Mutations in a minibinder against an SRPBCC family protein

The target was an SRPBCC family protein from Nostocales.

Target sequence: MITKSIIIQNNINIVFKAFANLDNWQSLLDDVLNVEMLYDDGYHQEFLMTMSRPRGVETIRGFCFFSPNSRIEIFQPKPPSGFKTMTDIWTFEESKEGTRVTVERRFELAASSSNTVEPDRSNAAYEEARLKLSAYLSKDLNVFKSNLEAKSYKAVA

Starting binder sequence: DEEEEEEPVRELREIYRAFVRSVRRNPDASEDESEVIDEVLRVLKKHKNASRKTKRKLYKIVHEIFRVIFRAQIEKEEEEEE

The predicted pose of the binder on its target:
């Protein structure tokens, strides 16, 4: 499991809306080539996202479920190649310094479908994937943070 | 002349009920999860032109189904409430 937490110096409503708007994911992240919104009613989203990775271009299908200004649950019924499952829980909290954004990302590799303890090969593959996914998450969070903090100074008087 | 539940909503509810029964019989049956996902995506594609009101009901059920499939995230959050 991957856990990351950052503080973004902006209002929680603005921060939440920025992450909930998939156009921002396409415009801010240079490895997101395209986003196709299949459904969006403000509380439920279904999307296709095409990403450029070192191993090639890949399209994922995802679903987002929103609790406004509080939580995003993200499920990938068609996860990236090599993964059986991938889910995110994003939480948003007001803080003295701005908005705390916490991400919990869980995943299973396609080869690990048993409840039994896997051999060392399975553990090594899991840790490698965890490090790569963690790096991608940190990069994405920092891009959004920089963008959102560049916009926050007009609210400061 | 009571309003009937729309067919796609009923279809997803039946998929959900069948899946819950299957999990109850065999909690380790991960191949059932893949079949459920494919059926959910099929229903959503088949009814892509449904009304906004109908689609909202469909995606609410989809959320319930996915929370069952990806239960580990829900269970962790509940433990943190203590």
């Amino acid at each position: 499991m991957i856990t990351k937490s950052i503080i973004i110096q902006n209002n929680i409503n603005i921060v939440f809306k920025a992450f909930a708007n998939l156009d921002n994911w396409q415009s801010l992240l240079d490895d997101v080539l395209n986003v196709e919104m299949l459904y969006d009613d403000g509380y439920h989203q279904e999307f296709l996202m095409t990403m450029s990775r070192p191993r090639g271009v890949e399209t994922i299908r995802g679903f987002c479920f929103f609790s406004p200004n509080s939580r995003i649950e993200i499920f990938q019924p068609k996860p990236p190649s090599g993964f059986k499952t991938m889910t995110d829980i994003w939480t948003f909290e007001e803080s003295k310094e701005g908005t705390r954004v916490t991400v919990e990302r869980r995943f299973e590799l396609a080869a690990s479908s048993s409840n039994t303890v896997e051999p060392d090969r399975s553990n090594a593959a899991y840790e490698e994937a965890r490090l790569k996914l963690s790096a991608y998450l940190s990069k994405d969070l920092n891009v959004f943070k920089s963008n959102l903090e560049a916009k926050s100074y007009k609210a400061v008087a | 002349d009571e309003e009937e539940e729309e067919e796609p909503v009923r279809e997803l509810r039946e998929i959900y009920r069948a899946f819950v029964r299957s999990v109850r019989r065999n909690p380790d049956a991960s191949e059932d999860e893949s079949e459920v996902i494919d059926e959910v995506l099929r229903v959503l594609k088949k009814h892509k032109n449904a009304s906004r009101k109908t689609k909202r009901k469909l995606y609410k059920i989809v959320h319930e189904i996915f929370r069952v499939i990806f239960r580990a995230q829900i269970e962790k959050e509940e433990e943190e409430e203590e």

All structures and binding effects described here were computed predictions, and none was measured experimentally.

Variant 1. For S30Y, L41N and Q73Y together, the predicted result was a neutral change. In binder helix 2, L41 had rested against target R61, F63 and K78, whereas the smaller, polar asparagine made a hydrogen bond to R61. Y30 gave up the serine's faint contact with target K84. In helix 3, Y73 reached target E108, where glutamine had found no steady partner. These gains and losses may have offset one another, and the starting design remained the reference.

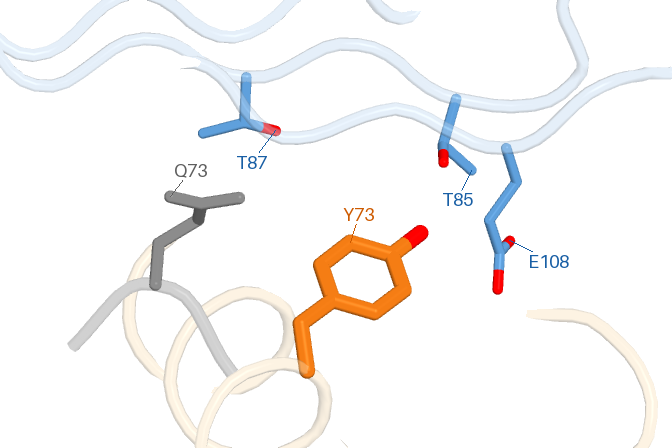
Q73Y near target T85, T87 and E108, with the old binder laid onto the new pose; in the close-ups the old side chain is gray, the new one orange and the target's residues blue. Here and below, any dashes link polar atoms that lie close in one sampled model; the text goes by what most predictions agree on, which may be fewer bonds.

Variant 2. With S30Y, F66E and F70R, the modelled complex held about as well as before. Binder F66, in helix 3, had lain on a nonpolar patch of target F63, F65, F75 and P77. Glutamate kept F65 and F75 but placed a negative charge near target E73. R70 exchanged the phenylalanine's packing on target F75, T85 and T87 for a salt bridge to E73, a backbone hydrogen bond to D88 and contact with I89, although it approached the positive R106. Y30 only grazed the target. In the shifted pose, the arginine may have compensated for the added acid. The reference was unchanged.

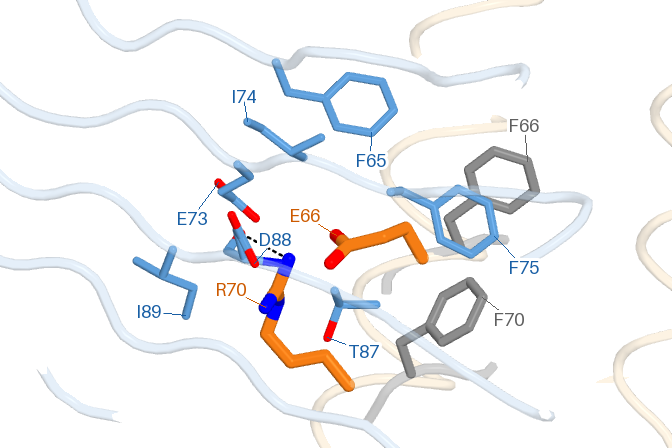
F70R and F66E with target F65, E73, F75, T87, D88 and I89.

Variant 3. The computed binding call for R56L, F66Y and E80P was a large loss. No reliable pose emerged, so new contacts could not be assigned. All three sites lay in helix 3, where R56 had made a backbone hydrogen bond to target Y39 and E80 had no steady partner. Tyrosine added a hydroxyl to the ring that had occupied the nonpolar patch, and proline tends to disrupt helices, but neither could be singled out. The variant was discarded.

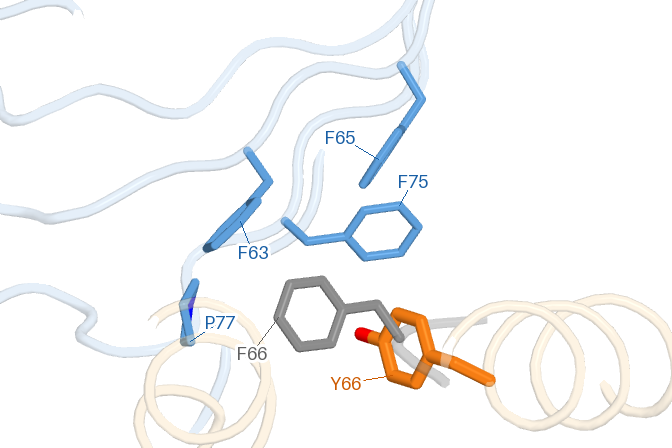
F66Y beside target F63, F65, F75 and P77, with the variant laid onto the earlier design's pose.

Variant 4. Under R56S, V62T and F70L, the predicted affinity moved upward. Along helix 3, L70 kept the phenylalanine's contact with target F75 and traded T85 and T87 for I89, a fitting partner for an aliphatic side chain. T62 lay against target F63 as valine had, while S56 only brushed target Y39, D41 and H44. Elsewhere, binder S30 formed a hydrogen bond to target K84 and binder E77 met target R106, though binder E33 approached the like charge of target E108. The smaller side chains may have let the helix settle better. All three were carried into the new reference.

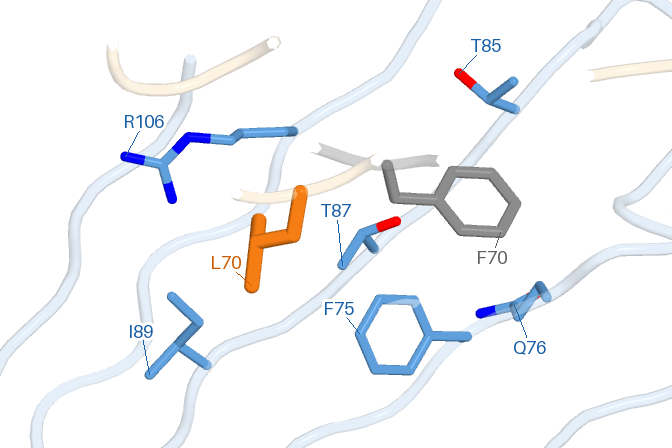
F70L among target F75, T85, T87, I89 and R106.

Variant 5. Predicted affinity for the D38N, R52Q and F66V variant stayed about the same. Neutralizing D38 in helix 2 removed its salt bridge to target K78, while Q52 in helix 3 turned a marginal contact with target Y39 into a hydrogen bond. V66 retained target F65 and F75 but no longer reached F63 or P77. Binder I37 and I69 took up packing on F75 as L70 left it, suggesting that neighbors could cover for a smaller side chain. The reference was retained.

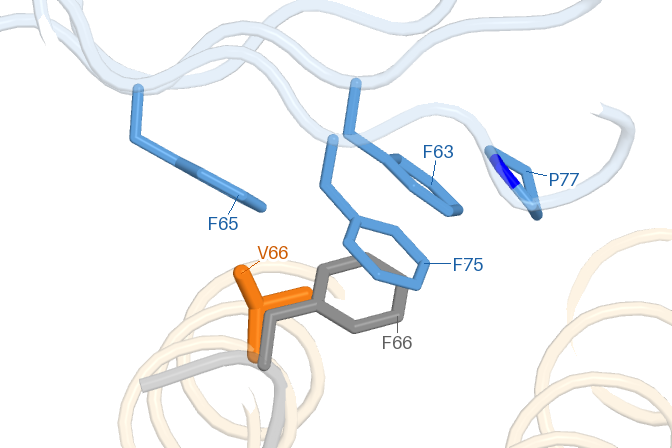
F66V with target F63, F65, F75 and P77.

Variant 6. With K55F, H63I and F66M, all in helix 3, modelled binding deteriorated sharply relative to the reference. The binder adopted a different pose, in which F55 lacked the lysine's contact with target Y39. H63 had packed on target F65 and hydrogen-bonded to E73; isoleucine, unable to make that bond, lay instead against Y39, H44 and F63. M66 still touched target F63, F65 and F75. Loss of the histidine's directional bond may have helped to displace the helix. None of the mutations was kept.

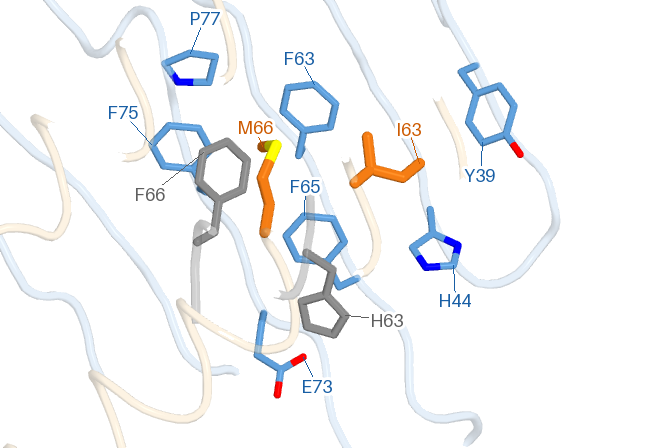
F66M and H63I with target Y39, H44, F63, F65, E73, F75 and P77.

Variant 7. For S30P, L41K and F66Y, the prediction was a major setback. Proline removed the hydrogen bond from position 30 to target K84. L41 had packed on target R61, F63, P77 and K78, but lysine kept only P77, perhaps because its charge suited the basic neighbors poorly. The salt bridge from binder D38 to K78 also disappeared. Y66 held target F65 and F75 but lost F63 and P77. Both variants containing F66Y had now fared badly, although each also introduced a proline. The reference stood.

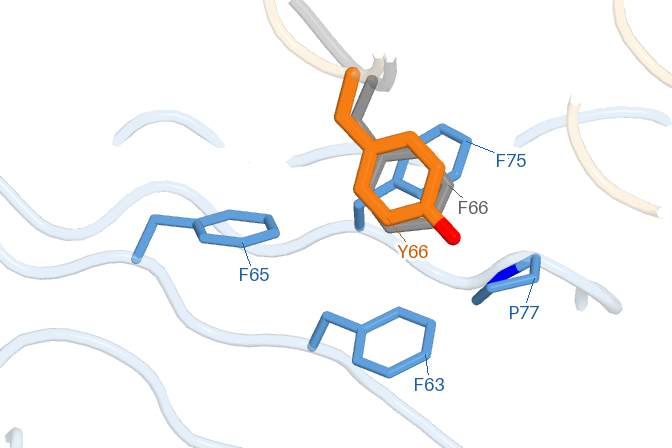
F66Y against target F63, F65, F75 and P77.

Variant 8. Owing to K60Y, F66W and E77W, the complex was predicted to weaken greatly. In helix 3, Y60 lost the lysine's contact with target H44. The bulkier W66 left target F63 and P77, kept F65 and F75, reached T87 and hydrogen-bonded to E73. W77 touched target M1 and R106 but could not reproduce the glutamate's salt bridge to R106. The pose shifted, and the added aromatic surface apparently did not repay what was lost. The variant was set aside.

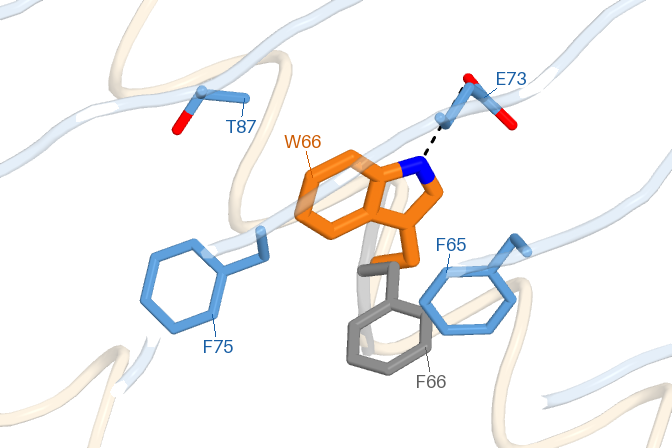
F66W with target F65, E73, F75 and T87, the old binder laid onto the new pose.

Variant 9. The call for S34K, Q73Y and K76R was a large loss of predicted binding. Binder Q73 had rested on target R106, while S34 in helix 2 and K76 in helix 3 had no steady partners. The variant could not be placed with confidence, so contacts offered no explanation. Q73Y had been tolerated in variant 1, which pointed to its companions or the changed background. The reference was kept.

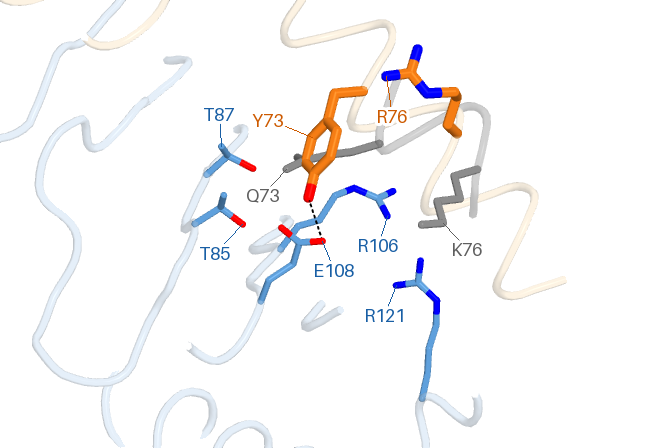
Q73Y and K76R near target T85, T87, R106, E108 and R121.

Variant 10. Under V36A, K48R and R52Q, the computed affinity rose. R48, in the loop between helices 2 and 3, lay against target Y39, which the lysine had not steadily touched; arginine's flat guanidinium group is well suited to aromatic rings. Q52 replaced a faint contact with Y39 by a hydrogen bond to target Y43. Position 36 made no steady contact before or after. As the pose shifted, binder E33 moved away from the like charge of target E108 and onto F75, and binder S34 hydrogen-bonded to the backbone of target P77. Binder S30 and D38 lost their bonds to target K84 and K78. R52Q had also appeared in neutral variant 5, so credit belonged to the combination, which became the reference.

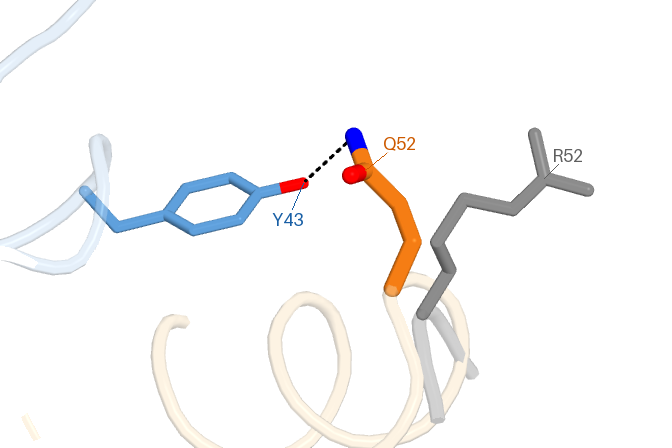
R52Q and target Y43, with the old binder laid onto the new pose.

Variant 11. Predicted affinity for the I37F, Q73L and I74E variant went down. In helix 2, F37 kept target F63 and F75 but exchanged P77 for F65. In helix 3, L73 packed on target T85, T87 and R106 at the cost of the glutamine's hydrogen bond to T87, while E74 added a salt bridge to the isoleucine's contact with R106. Hydrogen bonds also vanished from binder S34, Q52 and Y59, to target P77, Y43 and F66 respectively. Those losses may have outweighed the new charge pair. The reference was unchanged.

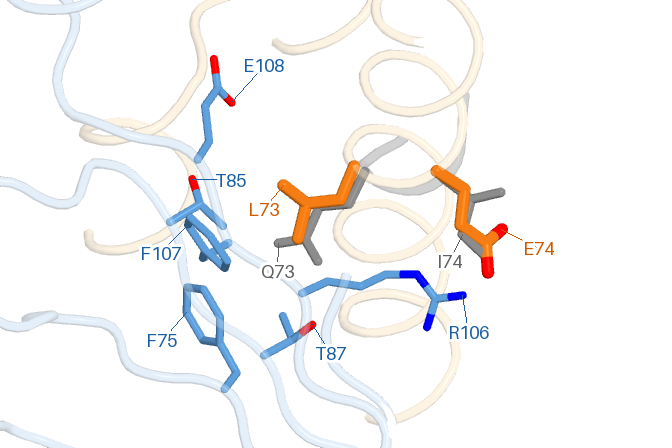
Q73L and I74E with target F75, T85, T87, R106 and E108.

Variant 12. With K45D, K60S and A72L, modelled binding persisted essentially unchanged. K45, in helix 2, had packed on target Y39 and paired with E46. Aspartate paired instead with target R61, so either charge could find a partner here. In helix 3, S60 only grazed target H44, and position 72 stayed free of steady contact. The shifted pose restored the salt bridge from binder D38 to target K78 but lost the bond from binder S34 to target P77. The mutations were not adopted.

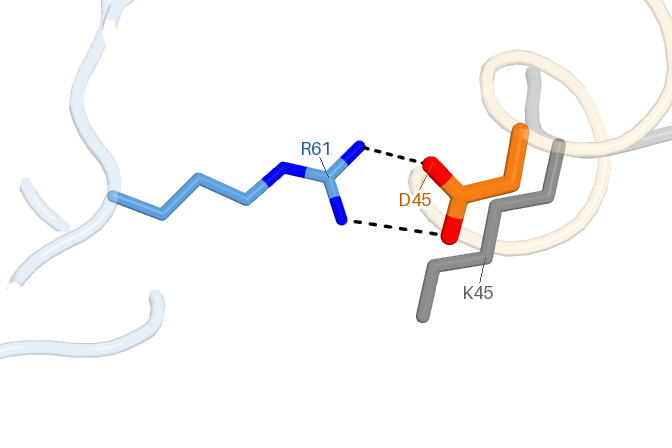
K45D and target R61, with the old binder laid onto the new pose.

Variant 13. For D32A, K45D and R71A, the prediction was a neutral change. Binder positions 32 and 71 had no steady target contact with either side chain. D45 again left target Y39 and E46 for a salt bridge to R61, with a similar shift in pose. The same result with different companions suggested that the two charge pairings were roughly equivalent. The reference remained in place.

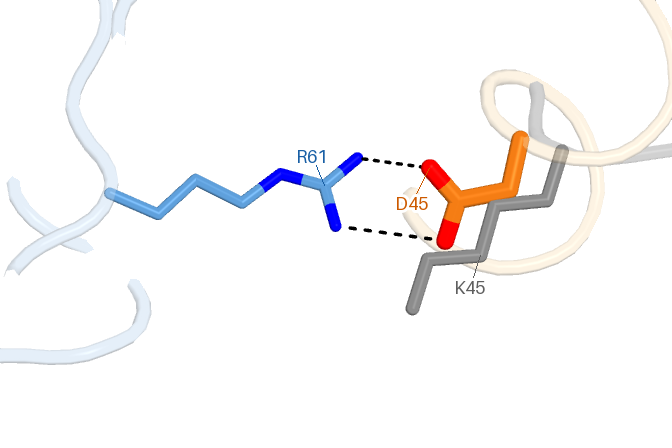
K45D beside target R61, with the old binder laid onto the new pose.

Variant 14. With L44R, R67G and I74N, the modelled complex weakened markedly. L44, in helix 2, had nestled against target Y39, H44 and F63. Arginine kept F63 and formed a salt bridge to E46, but left the other rings. G67 removed a positive charge near target R71 while putting a poor helix former into helix 3, and N74 stayed on target R106 with an added hydrogen bond. The pose shifted, drawing binder E33 and S34 off target F75 and P77. Poorer packing or a less stable helix could have overridden the favorable polar changes. The variant was discarded.

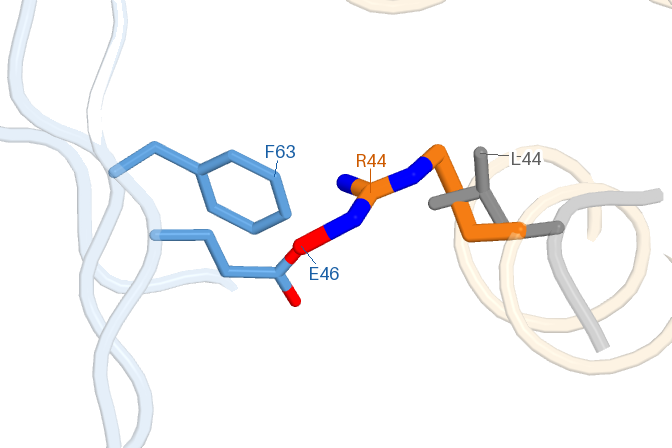
L44R with target E46 and F63.

Variant 15. The computed call for L41N, K45Y and Q73Y was a loss. N41 traded packing on target E46 and F63 for a hydrogen bond to R61. Y45 found no steady partner, forfeiting the lysine's contacts with target Y39 and E46. Y73 moved its hydrogen bond from target T87 to T85 and touched E108, and the pose shifted. Since L41N and Q73Y had been tolerated together in variant 1, the missing charge at 45 was a plausible cause, although the background also differed. The reference was retained.

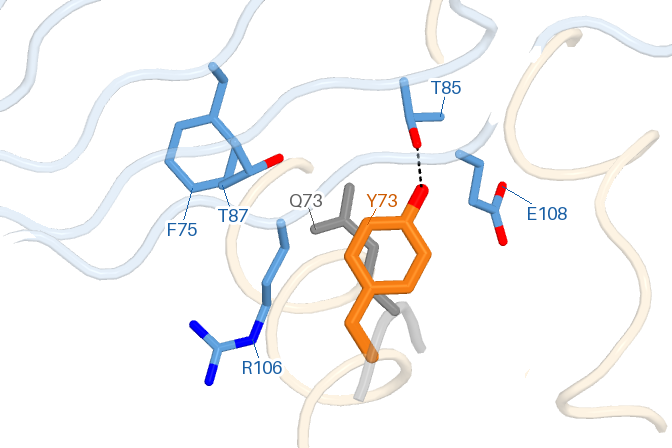
Q73Y among target F75, T85, T87, R106 and E108.

Variant 16. Under E33D, R48K and I69R, predicted affinity fell steeply. D33 in helix 2 and R69 in helix 3 both still touched target F75, but arginine brought a charge to a ring formerly met by nonpolar isoleucine. Restoring lysine at loop position 48 removed the contact with target Y39, and binder K55 lost its hold on target D41 and Y43. Either region could have accounted for the decline, and the mutations were not kept.

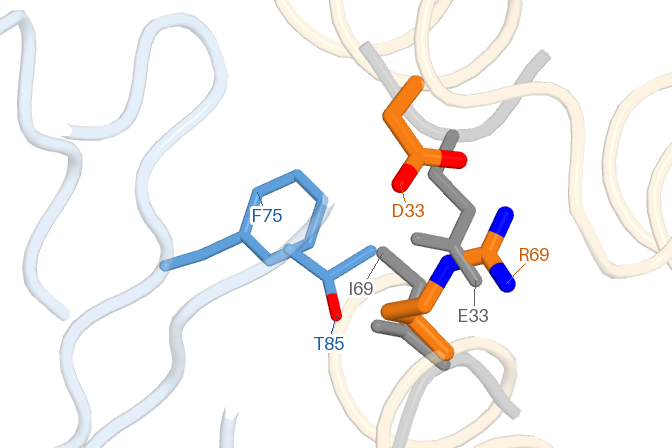
E33D and I69R near target F75 and T85.

The best design overall was variant 10, which carried V36A, K48R, R52Q, R56S, V62T and F70L. It was predicted to bind better than the starting design, with a confidently modelled interface.

Final binder sequence: DEEEEEEPVRELREIYRAFVRSVRRNPDASEDESEAIDEVLRVLKKHRNASQKTKSKLYKITHEIFRVILRAQIEKEEEEEE

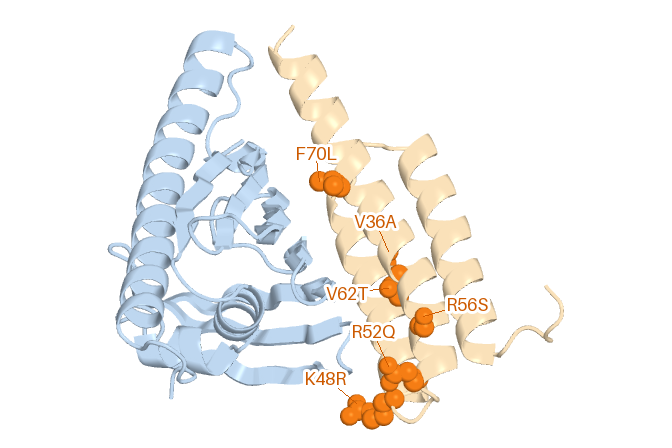
The final complex, with the target pale blue, the binder pale orange and the side chains that differ from the start as orange spheres.

The predictions favored nonpolar coverage of the target's exposed strands. Binder I37, V40, L41 and L44 covered target F63, binder F66 and I69 lay on target F75, and binder L70 reached target I89. Position 66 accepted valine or glutamate in particular combinations, whereas variants with tyrosine, tryptophan or methionine there fared much worse.

Around this core, the models favored polar groups with specific partners. At one end, binder R48 lay on target Y39, and binder Q52, Y59 and T62 hydrogen-bonded to target Y43, S67 and H44, respectively. Further along, binder H63 and Q73 bonded to target E73 and T87, and binder E77 paired with target R106. On helix 2, S34 bonded to the backbone of target P77, and position 45 accepted either charge, pairing with target E46 or R61.

The predictions argued against helical proline or glycine, positive charges at the packing positions 41, 44 and 69, and large aromatics in place of charged contact residues. Because mutations were always tested in groups, these preferences remained inferences about combinations.